# Editing a nanobody against the HflD homolog from Xanthomonadales

The target is the high frequency lysogenization protein HflD homolog from Xanthomonadales.

Target sequence: MKDRALALAALLQALEAVTRLARQGQVPQELAEPLIASAFRIDADSTEAVYGGAAHLRVGLQLLAAHAGGQPGSSAPLARMGMNVLQVERSLAARQEMLRGLGRGIEDLAQASGHLPMLDPARLSGLGELYAQTISKLTPRVMVQGEPTVLSRSDVVLQIRALLMAAVRAAVLWRQLGGSYWDFFLRRGAIAEAARRWLRTIES

Starting nanobody, numbered sequentially along the chain: DVQLQASGGGSVQAGGSLRLSCVASQNTYRAISMGWYRQVPGSQRERVALIAYFGASYAGSVEGRFTISRDNAKNSIYLQMNNLKPEDSAVYYCRALYSRIYWGQGTQVTVSS

Predicted structure:
């Protein structure tokens, strides 16, 4: 459960970053950077290493504890978007050619932009375009609500899509760790406790 | 603990083919990544092929010649190596990431010119 909770925390943090981008046109670097970096870590030495350490997911862990525990600070739109990403990932898992194209595209992008800052526009645009060419065509579509004038900016849309790629990366990780929809009906208390354990570990 | 059993190495002439197999003691669908690494004496172990979250990735030196695949019903991954070159000679290791990294024992591949 501990590793599954970390993957769910990453999912919620990516979608929180998407929500802030869609409404404000900007998102704090410390919120987005570990998630974008995870898309380029196609191999890691541990679940925690996918995100460079659990401390980078503090916001996601706080959101997970609130949502699994049914406490203040939870958001029905955020939870709904999270479920949509999990469903999109199931559709993606059945599409072997699309998966190959994504893997190749991420590696090509990593080679082309490896010396650039993690949030450089070239990296974000590249991930966003990969998402648009592949995952955006799957059902269900992940609908992002926000300010119309903000969502009309192509740079914002590409950043949102890059973070949606990171959200799907977290969904794949959750499934690989044995995550199932039964966790949300039968194990919500365990999810909330695992998130709180991570938060305590980060504080020490 | 996860145990990885690698097999299929051997000697072959340049231009030949070999197929490596790696059987895992746990469901390979649950592995975050699985792949093949190789090492020549005196060098660092290098990644050859990897199945990760978005499919397969290859080292540039083997792309187009090697194919990694996974059979979850048999808890196995394979490396099909075609058009082998003498520089492909190495000990090949299977690697999997579950909760932590697990390595298989090496299998020697020798390509003669």

Every structure and outcome here is a computed prediction, and none rests on a binding measurement.

## R95->K and L97->N

With R95->K and L97->N in CDR3, the first candidate is predicted to bind far more weakly than the starting design. The binder's R95 forms a salt bridge with target D45, and L97 rests against that residue and target S46. After the edits, the candidate has no reliable pose. Lysine keeps the charge but lacks arginine's broad hydrogen-bonding tip, and asparagine makes a greasy position polar, so either could be responsible. The starting design remains the incumbent.

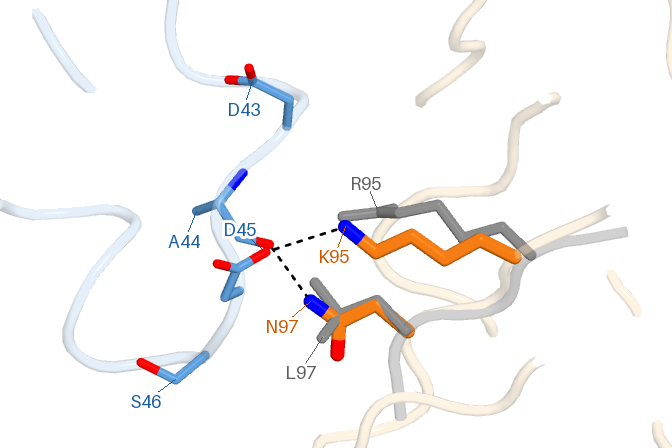
R95->K and L97->N near target D43, A44, D45 and S46, with old side chains in gray, new ones in orange and target residues in blue. In every panel, a dashed line is a polar contact in that particular model; the description keeps to bonds found in a majority of the models.

## S33->T and G55->S

Combining S33->T in CDR1 with G55->S in CDR2 gives higher predicted affinity. The binder's S33 only grazes target I42, whereas threonine, with its extra methyl, sits against it. G55 has no consistent partner, but serine reaches target E107. These small additions plausibly fill gaps, although binder F54 loses touch with target M165. Both edits carry forward in the new incumbent.

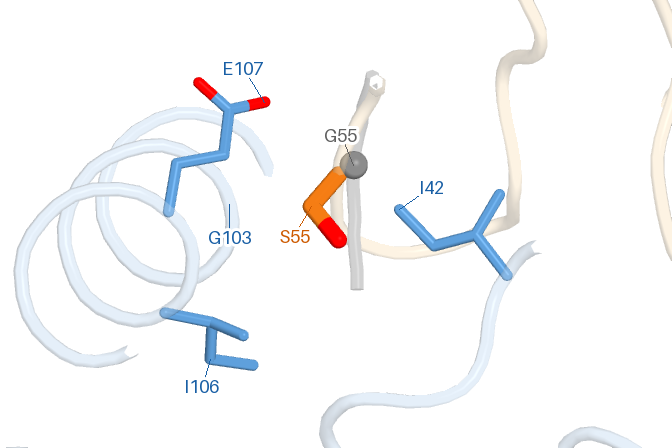
G55->S near target I42, G103, I106 and E107, with the old binder laid onto the new pose.

## F54->W and A56->R

The CDR2 edits F54->W and A56->R come out ahead in the prediction. The binder's F54 lies among target L99, L102, I106 and R169. Tryptophan keeps most of that company, extends to A39 and M165, and hydrogen-bonds to the A39 backbone, which phenylalanine's ring cannot do.

Binder R56 retains alanine's backbone hydrogen bond to target E107 and adds a salt bridge to it. Binder L97 also picks up target A44. Both edits make chemical sense, so neither can claim the gain alone, and both join the incumbent.

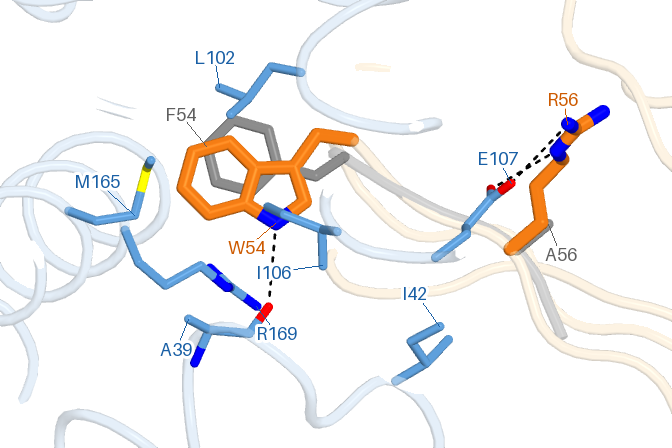
F54->W and A56->R with target A39, I42, L102, I106, E107, M165 and R169.

## S55->G and L97->T

Reverting with S55->G in CDR2 while making L97->T in CDR3 is expected to hurt. Glycine only brushes target E107, where serine makes firm contact. Leucine spans target A44, D45 and S46, while threonine touches D45 and hydrogen-bonds to the A44 backbone. Other contacts shift in both directions, but the smaller residues seem to give up more surface than the new bond repays. The incumbent stays.

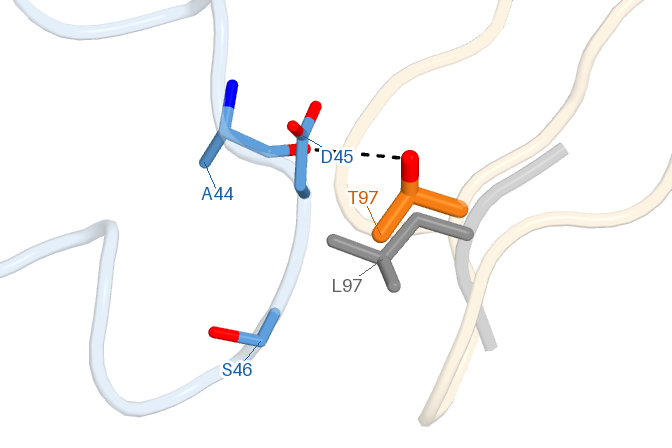
L97->T beside target A44, D45 and S46.

## W54->R

On its own, W54->R in CDR2 makes predicted affinity much lower. The incumbent's tryptophan occupies a largely hydrophobic pocket lined by target A39, L102, I106 and M165. With arginine, no convincing pose emerges. A positive charge is probably costly to bury there, especially near target R169, and the broad aromatic surface is gone too. W54 is kept.

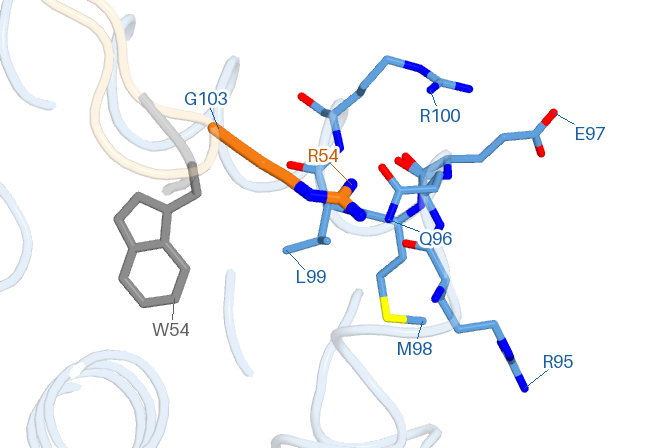
W54->R near the target's stretch from R95 to R100 and its G103, with the variant laid onto the earlier design's pose.

## L50->M and Y53->K

The candidate carrying L50->M and Y53->K, both in CDR2, falls far behind in the prediction. Methionine keeps leucine's contact with target I42 but misses D43. Lysine still lies against target L99 and V172, yet loses tyrosine's hydrogen bond to target R175 and brings a like charge near it. Next door, binder W54 shifts toward target G103 and V172, giving up A39 and M165. That disturbance may account for much of the loss, and neither edit is kept.

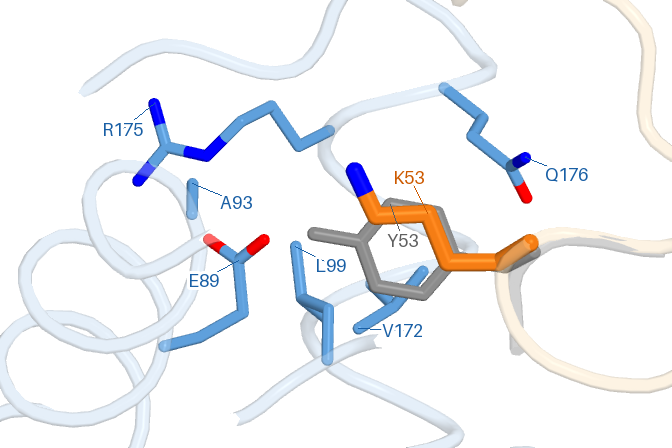
Y53->K among target E89, A93, L99, V172, R175 and Q176.

## A52->G

The single CDR2 edit A52->G is predicted to bind more tightly. Alanine presses against target I42 and glycine hardly meets it, so the contacts do not explain the gain. Perhaps losing the methyl relieves crowding, or glycine lets the loop settle more comfortably. This candidate becomes the incumbent.

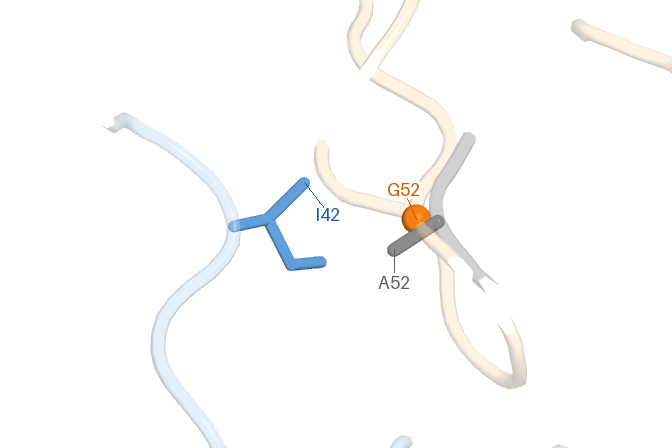
A52->G beside target I42.

## A31->S

A31->S in CDR1 leaves predicted affinity essentially unchanged. Both residues hydrogen-bond to target Q176 through the binder's backbone, and the added hydroxyl finds no partner. The incumbent keeps its alanine.

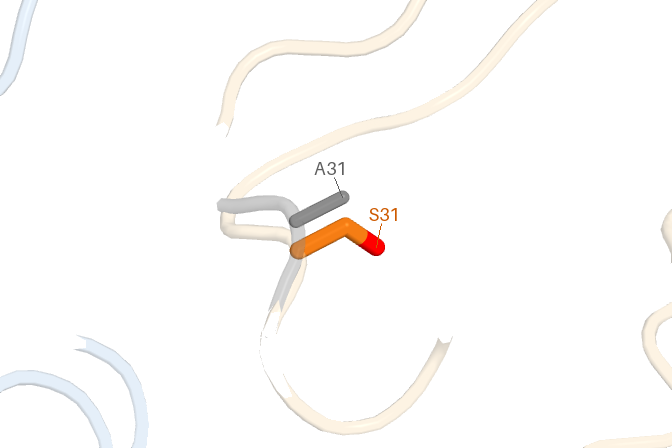
A31->S, with no target residue close enough to be drawn.

## Y29->S and Y53->K

Pairing Y29->S in CDR1 with Y53->K in CDR2 is expected to hurt badly. Binder position 29 loses its backbone hydrogen bond to target Q176, while lysine again keeps contact with target L99 and V172. Farther off, binder W54 and T33 lose their hydrogen bonds to the backbone of target A39 and I42, respectively, and the salt bridge from framework R47 to target D43 disappears.

Both candidates with K53 disturb W54, which casts suspicion on the lysine without isolating it. The incumbent holds.

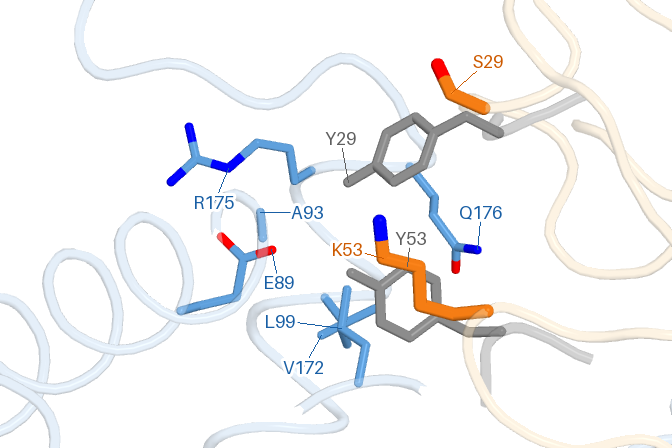
Y29->S and Y53->K with target E89, A93, L99, V172, R175 and Q176.

## Y53->M and S57->L

Predicted affinity is lower with Y53->M and S57->L in CDR2. Methionine stays against target V172 but trades L99 for R169, and binder W54 also loses L99. Leucine at 57 merely skims target I42 and D43, offering little in return. A flexible chain may cover this patch less well than a flat ring, even when uncharged. Both edits are dropped.

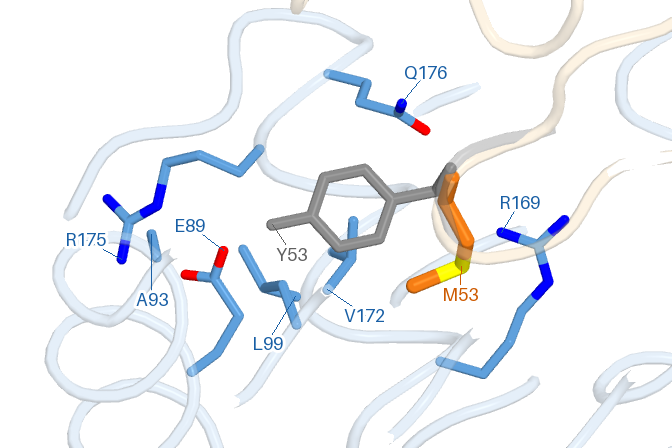
Y53->M among target E89, A93, L99, R169, V172, R175 and Q176.

## Y29->T and S57->G

With Y29->T in CDR1 and S57->G in CDR2, the prediction comes out about level. Threonine lacks the backbone hydrogen bond to target Q176, but binder R30 gains one to that residue's backbone, perhaps compensating. Position 57 stays at the fringe of target I42, while binder I32 and T33 lose some packing. Neither Y29 nor S57 looks essential, though the incumbent is unchanged.

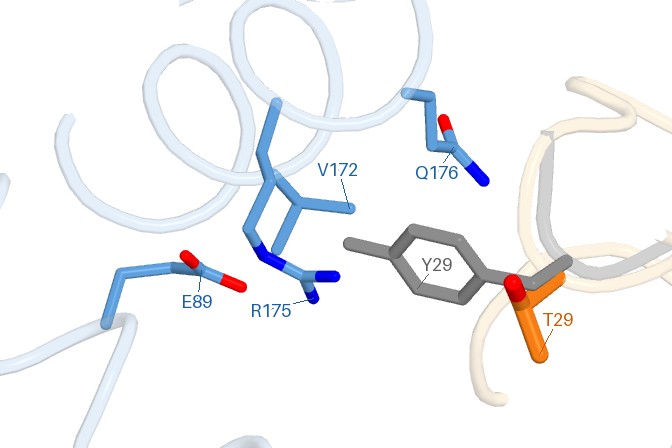
Y29->T near target E89, V172, R175 and Q176.

## I51->F and R56->S

The CDR2 pair I51->F and R56->S is predicted to bind much more weakly. Serine retains the backbone hydrogen bond to target E107 and adds its own, but arginine's salt bridge and packing are gone. Binder I51 scarcely reaches target I42, and phenylalanine has no steady target contact, so any harm from its bulk is probably indirect. Lost charge pairing and a distorted loop are both plausible causes. Neither edit carries forward.

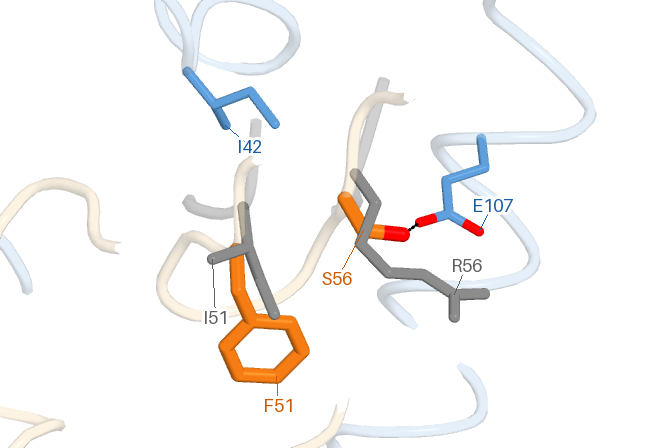
I51->F and R56->S with target I42 and E107.

## I32->Q and S55->N

Together, I32->Q in CDR1 and S55->N in CDR2 come out behind in the prediction. Isoleucine nestles against target T47 and L173; glutamine keeps L173 and hydrogen-bonds to T47. Asparagine leaves target E107 to bond with the backbone of target F40. Meanwhile, binder Y29 and T33 lose their hydrogen bonds. The new polar contacts apparently fail to offset the lost fit, and the incumbent stays.

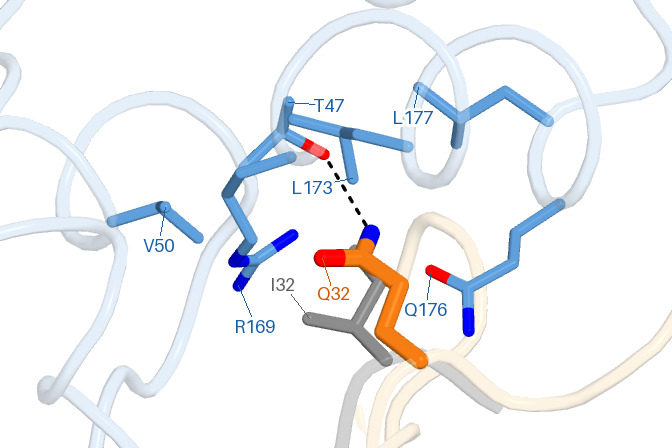
I32->Q among target T47, V50, R169, L173, Q176 and L177.

## A31->G and L97->S

A31->G in CDR1 plus L97->S in CDR3 lowers predicted affinity. Glycine preserves the backbone hydrogen bond to target Q176, although neighboring binder I32 loses target T47. Serine bonds to the backbone of target D45 but gives up leucine's contact with A44 and S46. As with threonine, a small polar residue seems a poor substitute for leucine's coverage, though the glycine may contribute. Both edits are set aside.

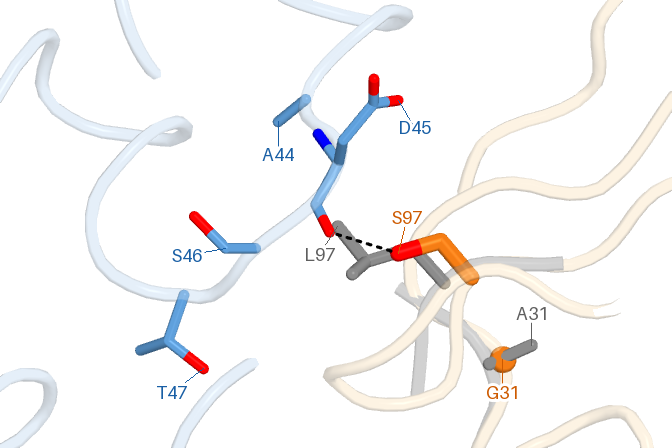
A31->G and L97->S, shown with target A44, D45, S46 and T47.

## Y98->E and I101->F

In CDR3, Y98->E with I101->F is expected to hurt severely. The incumbent's Y98 only grazes target T47, and its I101 leans on target D45. The candidate yields no trustworthy pose. Glutamate could be repelled by this acidic target loop, or phenylalanine could crowd it. The incumbent is retained.

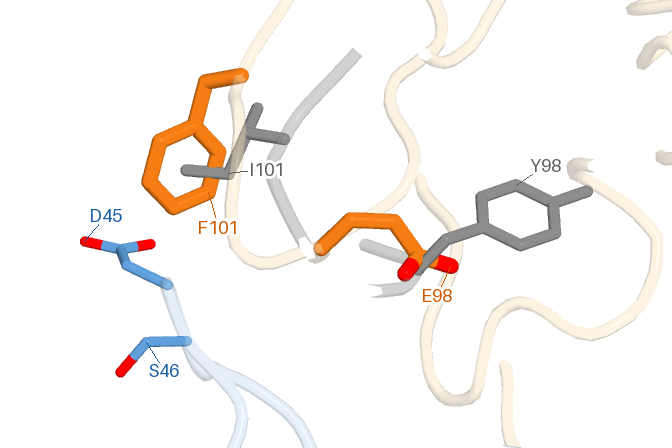
Y98->E and I101->F near target D45 and S46, with the variant laid onto the earlier design's pose.

## A31->H and S55->Y

Predicted affinity drops sharply with A31->H in CDR1 and S55->Y in CDR2. In the incumbent, A31 holds target Q176 through its backbone and S55 fits against target E107. Both edits replace a small side chain with a ring, so crowding is a reasonable guess, but there is no dependable pose to check it against. Neither is adopted.

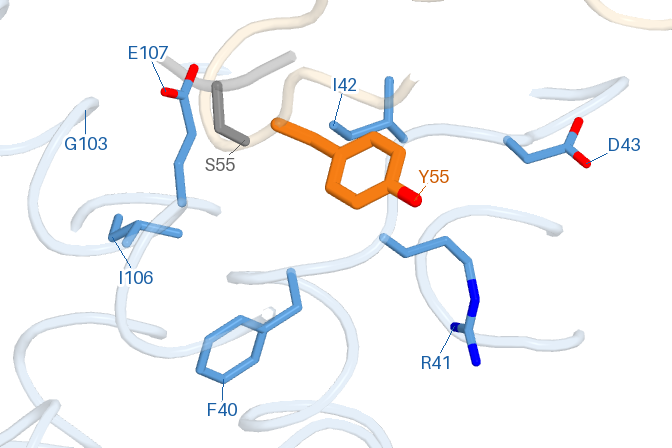
S55->Y near target F40, R41, I42, D43, G103, I106 and E107, with the variant laid onto the earlier design's pose.

## Y53->H and W54->L

The neighboring CDR2 edits Y53->H and W54->L land far behind in the prediction. Histidine keeps target V172 but loses L99. Leucine touches only L99, abandoning target A39, L102, I106, M165 and R169 along with tryptophan's hydrogen bond. Hydrophobicity alone seems insufficient here: the pocket appears to need a large ring, though histidine may share the blame. The incumbent stands.

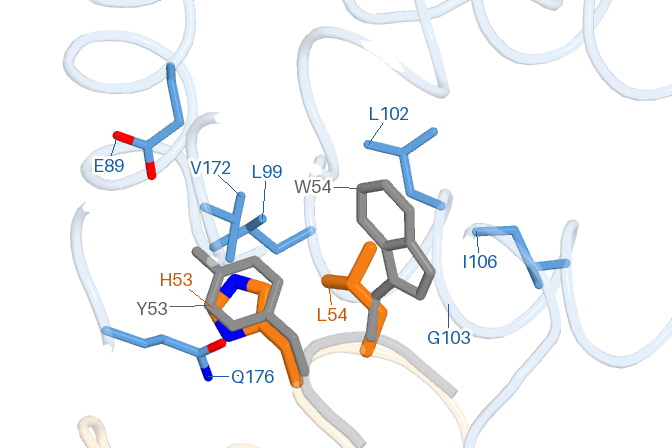
Y53->H and W54->L with target E89, L99, L102, G103, I106, V172 and Q176.

## The best design and what the target wants

The best design carries S33->T, A52->G, F54->W, G55->S and A56->R. It has a confidently modelled interface and is predicted to bind far more tightly than the start.

Final sequence: DVQLQASGGGSVQAGGSLRLSCVASQNTYRAITMGWYRQVPGSQRERVALIGYWSRSYAGSVEGRFTISRDNAKNSIYLQMNNLKPEDSAVYYCRALYSRIYWGQGTQVTVSS

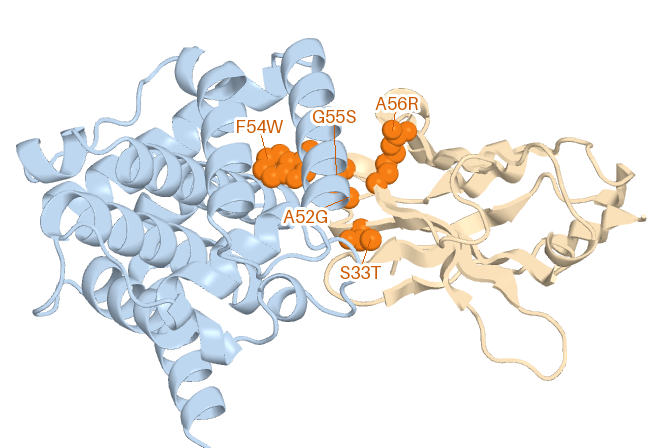
The whole final complex, with the target in pale blue, the binder in pale orange and side chains that differ from the start as orange spheres.

The predictions favor a large aromatic at binder position 54, with tryptophan filling the pocket around target L102, I106 and M165 and bonding to the A39 backbone. Beside it, they favor tyrosine at 53 over target L99 and V172, glycine at 52, a compact serine at 55 and arginine at 56 paired with target E107.

Along the target loop from I42 to S46, the favored binder offers R47 and R95 to the acidic D43 and D45, with T33, L50, L97 and I101 supplying close packing. Its I32 covers target T47 and L173. Binder positions 29 and 31 meet target Q176 through their backbones and, like 57, tolerate some substitutions.

The predictions argue most directly against arginine at 54. With less certainty, because these edits come in pairs, they also discourage replacing Y53 or W54, making 32 or 97 polar, putting rings at 31, 51, 55 or 101, removing the arginines at 56 or 95, and adding negative charge at 98. Here a new hydrogen bond seldom appears to make up for lost packing.